# Mutating a minibinder against a YbjN domain-containing protein

The target is a YbjN domain-containing protein from Chlamydiota bacterium.

Target sequence: MGRKKRAVSIPLNQNALLQFLNQKDFHPLFQKETDQTYLVMNIGEYEVPLFFLIRSENSLLQTLAYLPYQLQEKTLGETARLLHLLNKELDMPGFGLDEKEDLMFYRCVIPCVDGKISEELLLTYISCTRLACETFMGAIGTILSGSASIDELLKGKNE

Starting binder sequence: SSEEFREFVAHNFLRRFAKFLKEDHGIDIPGYREMPSDELKRIIIEILLENGMYNFLPVIYKL

Predicted structure:
């Protein structure tokens, strides 16, 4: 009694993640092929899956949201530059792309001391990933499609 | 320019965060869409502190 607030943590394994996310009404799903838990975020008219990858002997959590975009050769350089500039300004970056696999994503890497993660910290990372995707997917789509340059985006800013 | 891009990021993220506060936490900031970003940032920080949402503070301070 009279102690400071204690962080509540869960063990870093797929079953514990699945149970926690169910408890929080996130309606998580499980991908059997990879033995991974994921969420589906509804962002505009898109569905964006957010995967939870456990690595390094249960000491590292990666969250990986796959953006529903195909890379385009003509705009690849400008797209990559936009992602870099966004990441520079974000506290929990970030956006990335893989040219070989034709993927665009938002990836966070979370070190987990003693094989567990704070519930509050996990919820914060999920929220920040959703917020970043919600905030910038439109701008990314605009640059990717060639509808505007980065300079044109900044001139029209705040959309 | 670097300052223009920083303002672009801050403007958009702060307004999205205000919407997140309303939708996910029931906390409304009247006029947040039209509010200057520096004013909105200060209001959000106060809300985070008042509600014990400390994990978001570094995210907002960076903006």
């Amino acid at each position: 009694m009279g102690r400071k607030k204690r962080a509540v943590s869960i063990p870093l394994n797929q079953n514990a993640l699945l149970q926690f996310l169910n408890q929080k009404d996130f309606h998580p799903l499980f991908q059997k092929e990879t033995d991974q838990t994921y969420l589906v975020m509804n962002i505009g008219e898109y569905e964006v899956p957010l995967f939870f990858l456990i690595r390094s002997e249960n000491s590292l959590l990666q969250t990986l949201a796959y953006l529903p975009y195909q890379l385009q050769e003509k705009t690849l350089g400008e797209t990559a530059r936009l992602l870099h500039l966004l990441n520079k300004e974000l506290d929990m970056p970030g956006f990335g792309l893989d040219e070989k696999e034709d993927l665009m994503f938002y990836r966070c890497v979370i070190p987990c001391v003693d094989g567990k993660i704070s519930e509050e910290l996990l919820l914060t990372y999920i929220s920040c990933t959703r917020l970043a995707c919600e905030t910038f997917m439109g701008a990314i789509g605009t640059i990717l499609s060639g509808s505007a340059s980065i300079d044109e985006l900044l001139k029209g800013k705040n959309e | 320019s670097s300052e223009e891009f920083r303002e672009f990021v801050a403007h958009n993220f702060l307004r999205r965060f205000a919407k997140f506060l309303k939708e996910d936490h029931g906390i409304d900031i009247p006029g947040y869409r039209e509010m200057p970003s520096d004013e909105l940032k200060r209001i959000i920080i106060e809300i985070l502190l008042e509600n014990g949402m400390y994990n978001f503070l570094p995210v907002i301070y960076k903006l």

All structures and binding effects described here are computed predictions, and none has been measured.

## Trial 1: N12D

N12D is predicted to be very harmful, so the starting design remains the current lead. N12, in the binder's first helix, only grazes target T135, F136, N158 and E159. With aspartate there, the binder cannot be placed reliably, a result these light contacts do not explain.

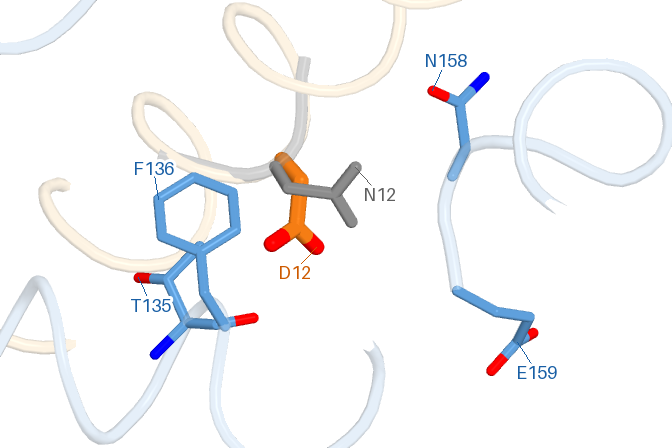
N12D laid onto the earlier pose near target T135, F136, N158 and E159, with the old side chain gray, the new one orange and target residues blue. The close-ups each come from a single predicted structure, whose polar contacts are dashed; the description keeps to bonds found in a majority of the models.

## Trial 2: F8Y+V9A+N12Q

F8Y+V9A+N12Q is predicted to weaken binding greatly and is discarded. In the current lead, F8 rests against target F136, L153, L154 and K157, and V9 against E89 and F136. The variant's placement is uncertain. Alanine may leave hydrophobic surface uncovered, but the mutations cannot be judged separately.

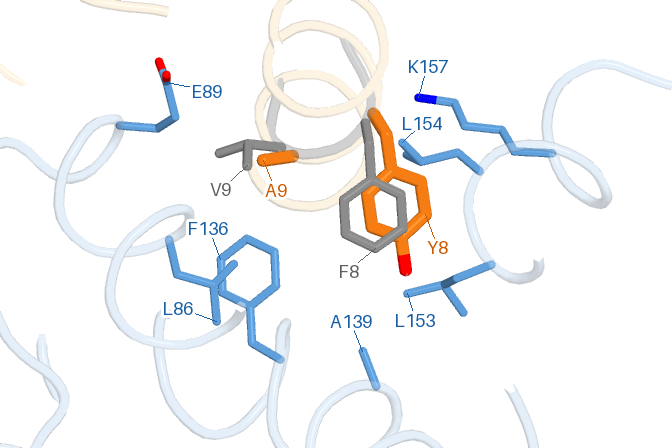
F8Y and V9A near target E89, F136, L153 and L154.

## Trial 3: K62L

K62L is predicted to be very harmful and is dropped. K62, in the binder's third helix, hydrogen-bonds to the backbone of target K88 and lies along E89, L90 and D91. Leucine's side chain cannot donate that bond, which may be why no dependable binding arrangement emerges.

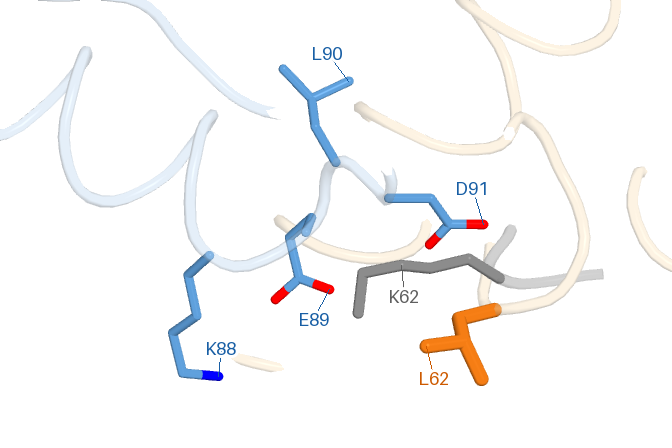
K62L beside target K88, E89, L90 and D91.

## Trial 4: F5L+R16N+F17Y

F5L+R16N+F17Y is predicted to weaken binding and is not kept. L5 retains target L85 and L154 and gains E89, but loses L82 and L86. N16 only brushes L131 and E134, where arginine made firm contact, while Y17 still meets L131. Binder K62 also loses its hydrogen bond, so several causes are possible.

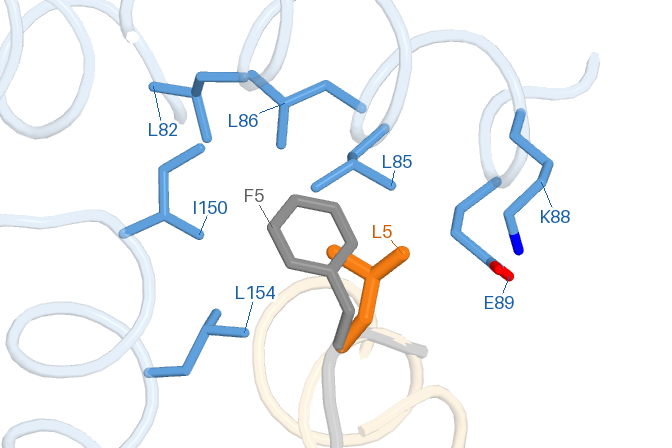
F5L near target L82, L85, L86 and L154.

## Trial 5: V9L+H11D+F17D

A large loss of binding is predicted for V9L+H11D+F17D, so the current lead stands. H11 has no lasting target contact, whereas V9 touches target E89 and F136, and F17 touches L131. The variant has no trustworthy bound position. Putting a charge beside hydrophobic L131 is one plausible cause.

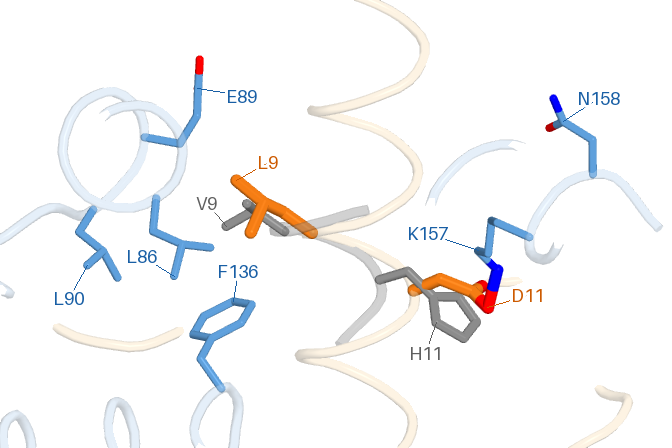
V9L and H11D with target E89, F136 and K157.

## Trial 6: S1M+F5I+H11R

S1M+F5I+H11R is predicted to strengthen binding and becomes the current lead. Serine made no lasting contact at the binder's N-terminus, but methionine reaches target I150 and L154. I5 keeps L85 and L154 while giving up L82 and L86, and R11, like histidine, finds no regular partner. Methionine's hydrophobic reach could explain the gain, though it is not tested alone.

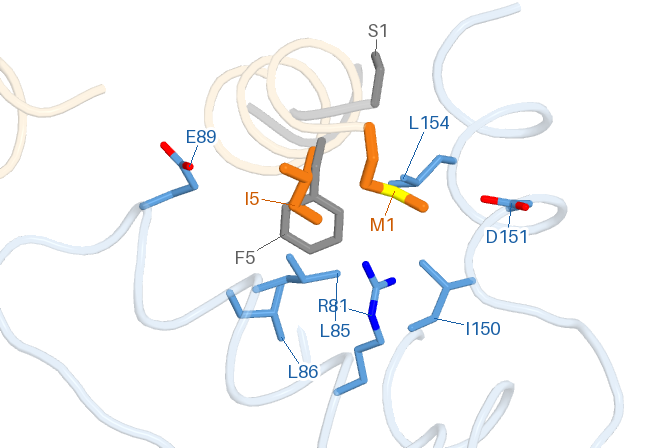
F5I and S1M near target L85, I150 and L154.

## Trial 7: F17V+N55Y+V59E

F17V+N55Y+V59E is predicted to be very harmful and is set aside. In the current lead, F17 meets target L131, N55 meets T124, and V59 sits against M92 and C128. The variant cannot be positioned with confidence, perhaps partly because glutamate suits those last, nonpolar neighbors poorly.

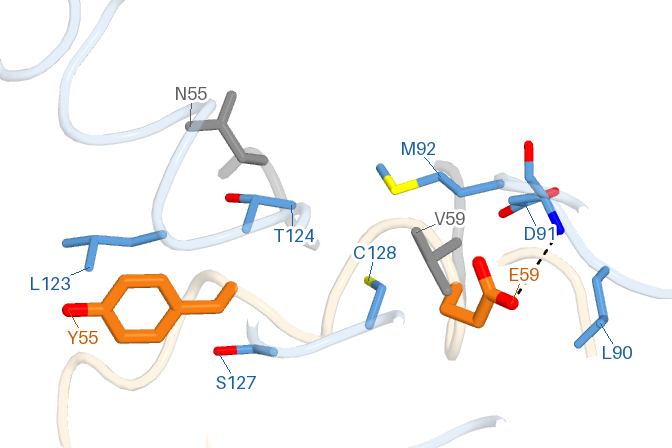
V59E and N55Y near target M92, T124 and C128.

## Trial 8: M1S+F8Y+N12E

M1S+F8Y+N12E is predicted to be harmless but offers no clear gain, so it is not adopted. S1 gives up target I150 and L154. Y8 keeps F136, L153 and L154 but loses A139 and K157, and E12 lacks the hydrogen bond N12 makes to K157 in the current lead. Tolerance of glutamate here suggests that charge alone does not explain the N12D result.

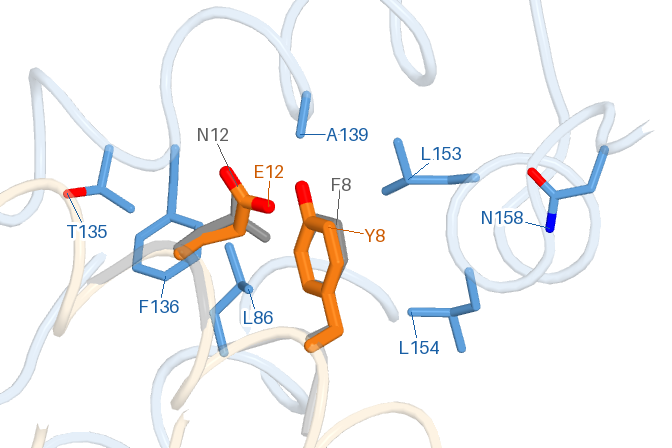
F8Y and N12E near target T135, F136, L153 and L154.

## Trial 9: V9M+R16K+V59A

V9M+R16K+V59A is predicted to weaken binding sharply and is rejected. M9 adds target L90 to valine's contacts, and K16 forms a salt bridge with E134 but leaves L131. A59 loses M92 and C128. The binder also shifts, parting from I150 at M1 and from L131 at F17. New contacts evidently need not compensate for a disturbed fit.

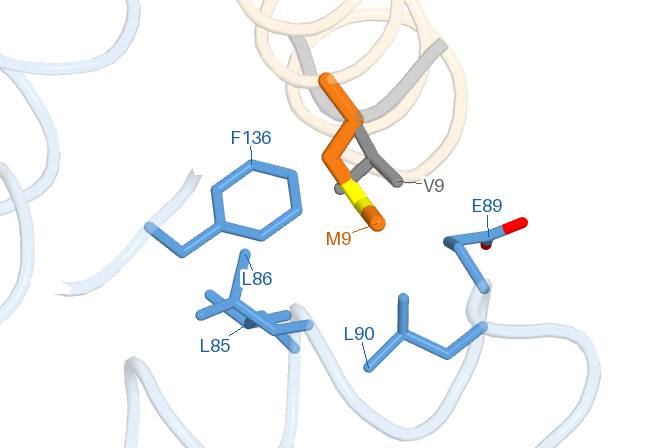
V9M near target L86, E89, L90 and F136.

## Trial 10: F8Y+R16N+Y54D

F8Y+R16N+Y54D is predicted to be helpful and becomes the current lead. Y8 preserves the aromatic contact with target F136, L153, L154 and K157, losing A139. N16 exchanges arginine's contacts with L131 and E134 for a hydrogen bond to T135. Position 54 stays clear of the target. The new bond may contribute, but R16N did not form it in trial 4, so its value may depend on context.

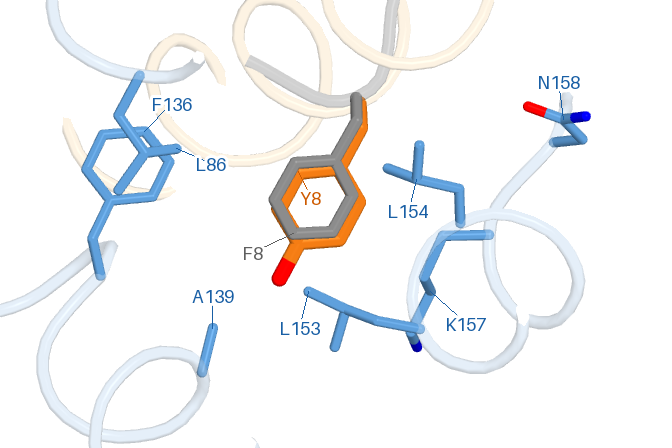
F8Y near target F136, L153, L154 and K157.

## Trial 11: I5L+Y8R+N12R

I5L+Y8R+N12R is predicted to be very harmful, and the current lead is retained. I5 lies against target L85 and L154, Y8 against F136, L153, L154 and K157, and N12 only skims T135. The variant's position is unresolved. Replacing the ring at position 8 with a charged chain may disrupt its largely hydrophobic contacts.

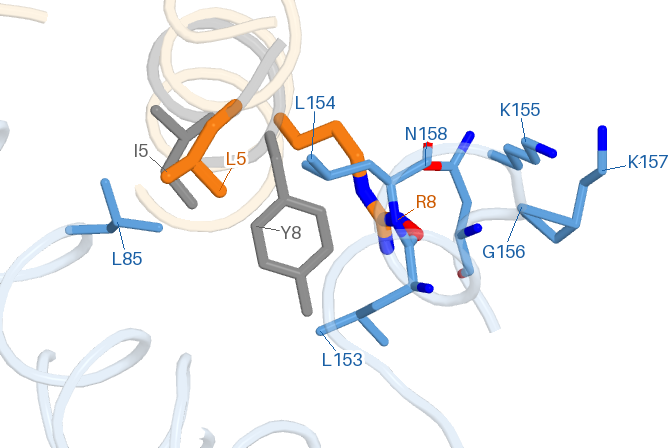
Y8R and I5L near target L85, L153, L154 and K157.

## Trial 12: N16Y+D24E+N55D

Much weaker binding is predicted for N16Y+D24E+N55D, which is discarded. Y16 touches target L131, E134 and T135, with a hydrogen bond to the E134 backbone replacing the one to T135. However, E24 loses the salt bridge to R130, D55 leaves T124, and binder F17 and F20 lose L131 and S127, respectively. These losses may outweigh tyrosine's broader contact.

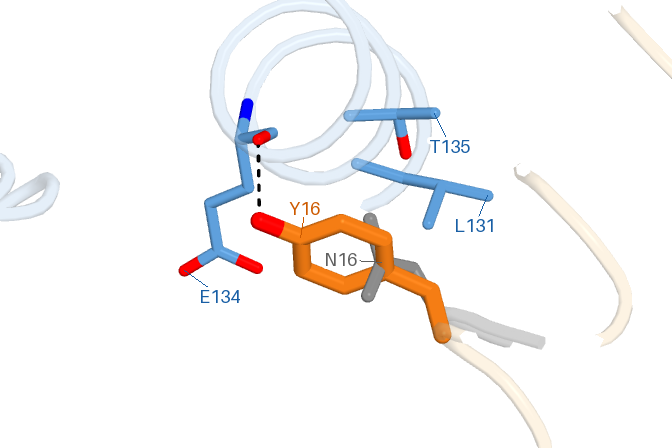
N16Y beside target L131, E134 and T135.

## Trial 13: R6S+Y8L+F20Y

R6S+Y8L+F20Y is predicted to weaken binding greatly and is not kept. In the current lead, R6 lies against target E89, Y8 covers the patch around F136, and F20 meets S127 and L131. No reliable complex emerges for the variant. Losing a positive charge near E89 or the ring at position 8 could each contribute.

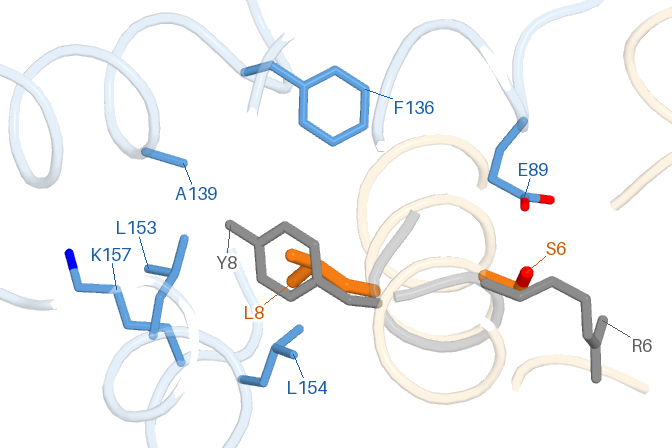
Y8L and R6S near target E89, F136, L153 and L154.

## Trial 14: P58R

P58R is predicted to strengthen binding and is carried forward as the current lead. Proline, in the binder's third helix, hardly reaches target D91, whereas arginine lies against it and forms a salt bridge. Binder V59 also gains contact with D91, and F13 with L90. Charge pairing is a likely reason, and removing proline may also steady the helix.

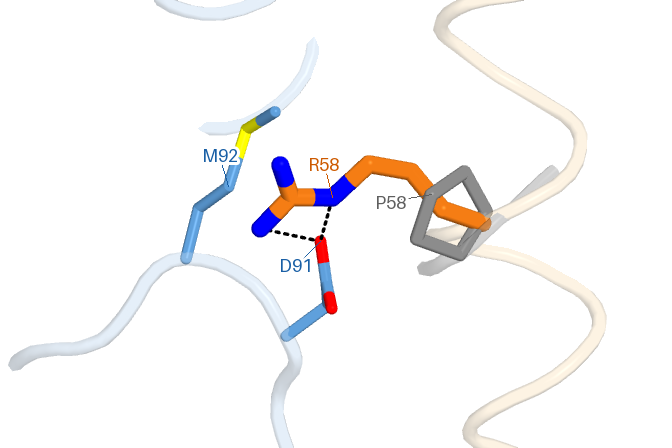
P58R beside target D91 and M92.

## Trial 15: R6N+Y8L+V9I

R6N+Y8L+V9I is predicted to be very harmful and is dropped. In the current lead, R6 forms a salt bridge with target E89, Y8 touches F136, L153 and L154, and V9 fits against L86, E89 and F136. The variant's placement is unreliable. As in trial 13, both the arginine and the ring are removed, so their effects remain entangled.

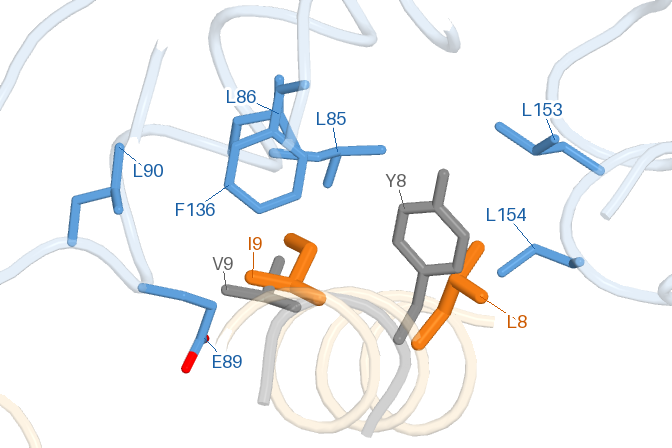
V9I and Y8L near target L86, E89, F136 and L154.

## Trial 16: L49Y

L49Y is predicted to leave binding about the same, and the current lead stays. Neither leucine nor tyrosine at this site in the binder's second helix makes lasting contact with the target, which probably explains the indifference.

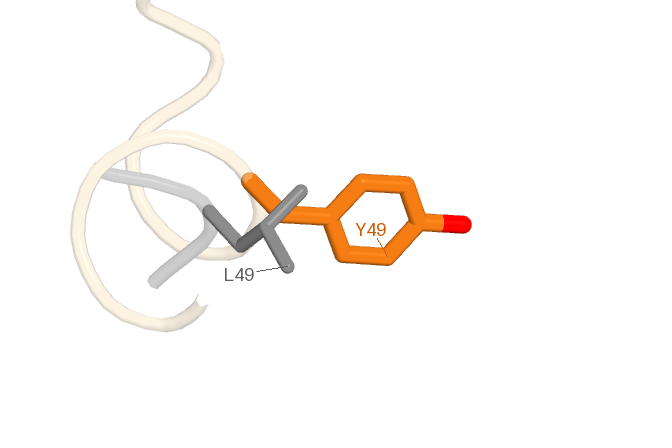
L49Y, with no target residue close enough to be drawn.

## Trial 17: E7P+V9P+L49K

E7P+V9P+L49K is predicted to weaken binding severely and is rejected. E7 and L49 have no regular target partners, but V9 contacts target L86, E89 and F136. The variant cannot be placed with any certainty. Proline lacks the backbone hydrogen that helices rely on, so these mutations may distort the binder's first helix.

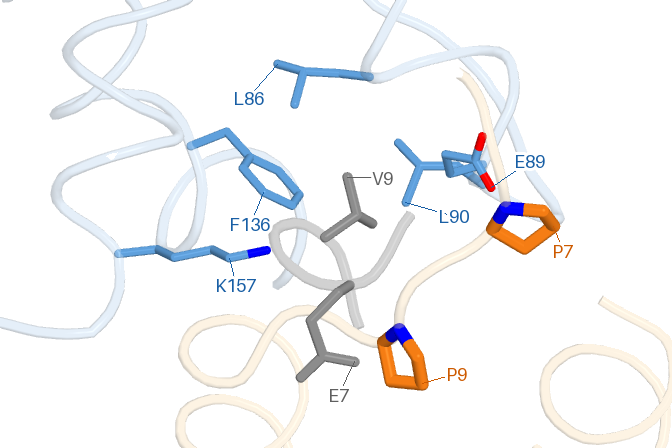
V9P and E7P laid onto the earlier pose near target L86, E89 and F136.

## Trial 18: F13S

F13S is predicted to be very harmful and is not adopted. F13 spans target L90 and L131, while serine merely brushes T135 and F136. Binder F20 also loses S127, and N55 and F56 lose T124. These wider losses suggest that the ring helps seat both the first and third helices.

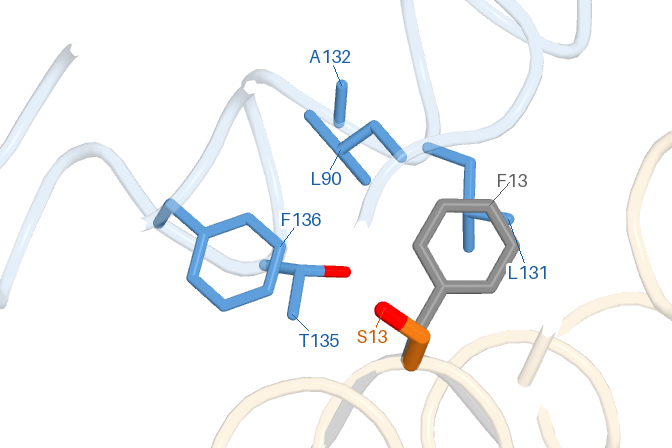
F13S near target L90, L131, T135 and F136.

## The final design

The best design is the one from trial 14. It carries S1M+F5I+F8Y+H11R+R16N+Y54D+P58R and is predicted to bind far more strongly than the starting design, with a confidently modelled interface.

Final binder sequence: MSEEIREYVARNFLRNFAKFLKEDHGIDIPGYREMPSDELKRIIIEILLENGMDNFLRVIYKL

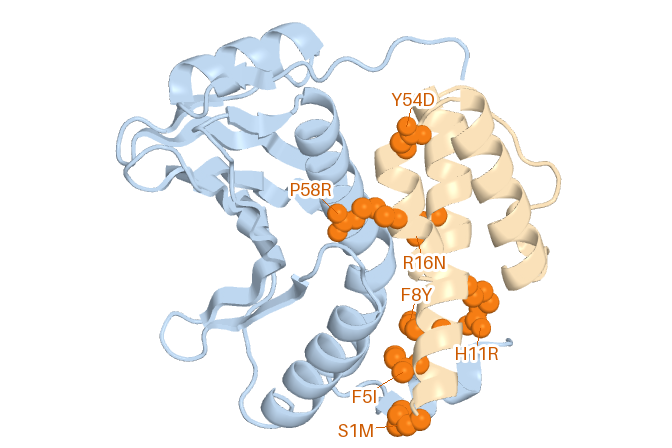
The final complex, with the target pale blue, the binder pale orange and side chains that differ from the start as orange spheres.

## What this target wants from a binder

The predictions favor hydrophobic side chains along the binder's first helix. F13, against target L90 and L131, has the most direct support. They also favor phenylalanine or tyrosine at position 8 against F136, L153 and L154, and a compact valine at position 9, though those sites change only in combinations. M1 and I5 cover target I150, L154 and L85, while F17 and F20 meet L131. From the third helix, N55 and F56 touch T124, and V59 sits against M92 and C128.

Among polar contacts, single mutations support a positive side chain at binder position 58 for target D91, and lysine at position 62 for the K88 backbone. The final model also pairs binder R6 with E89, N16 with T135, and R11 with the K157 backbone.

The predictions argue against shrinking F13 to serine, replacing K62 with leucine, or placing aspartate at position 12. With less certainty, they disfavor losing the ring at position 8, putting acidic residues at hydrophobic positions 17 and 59, and introducing proline into the first helix.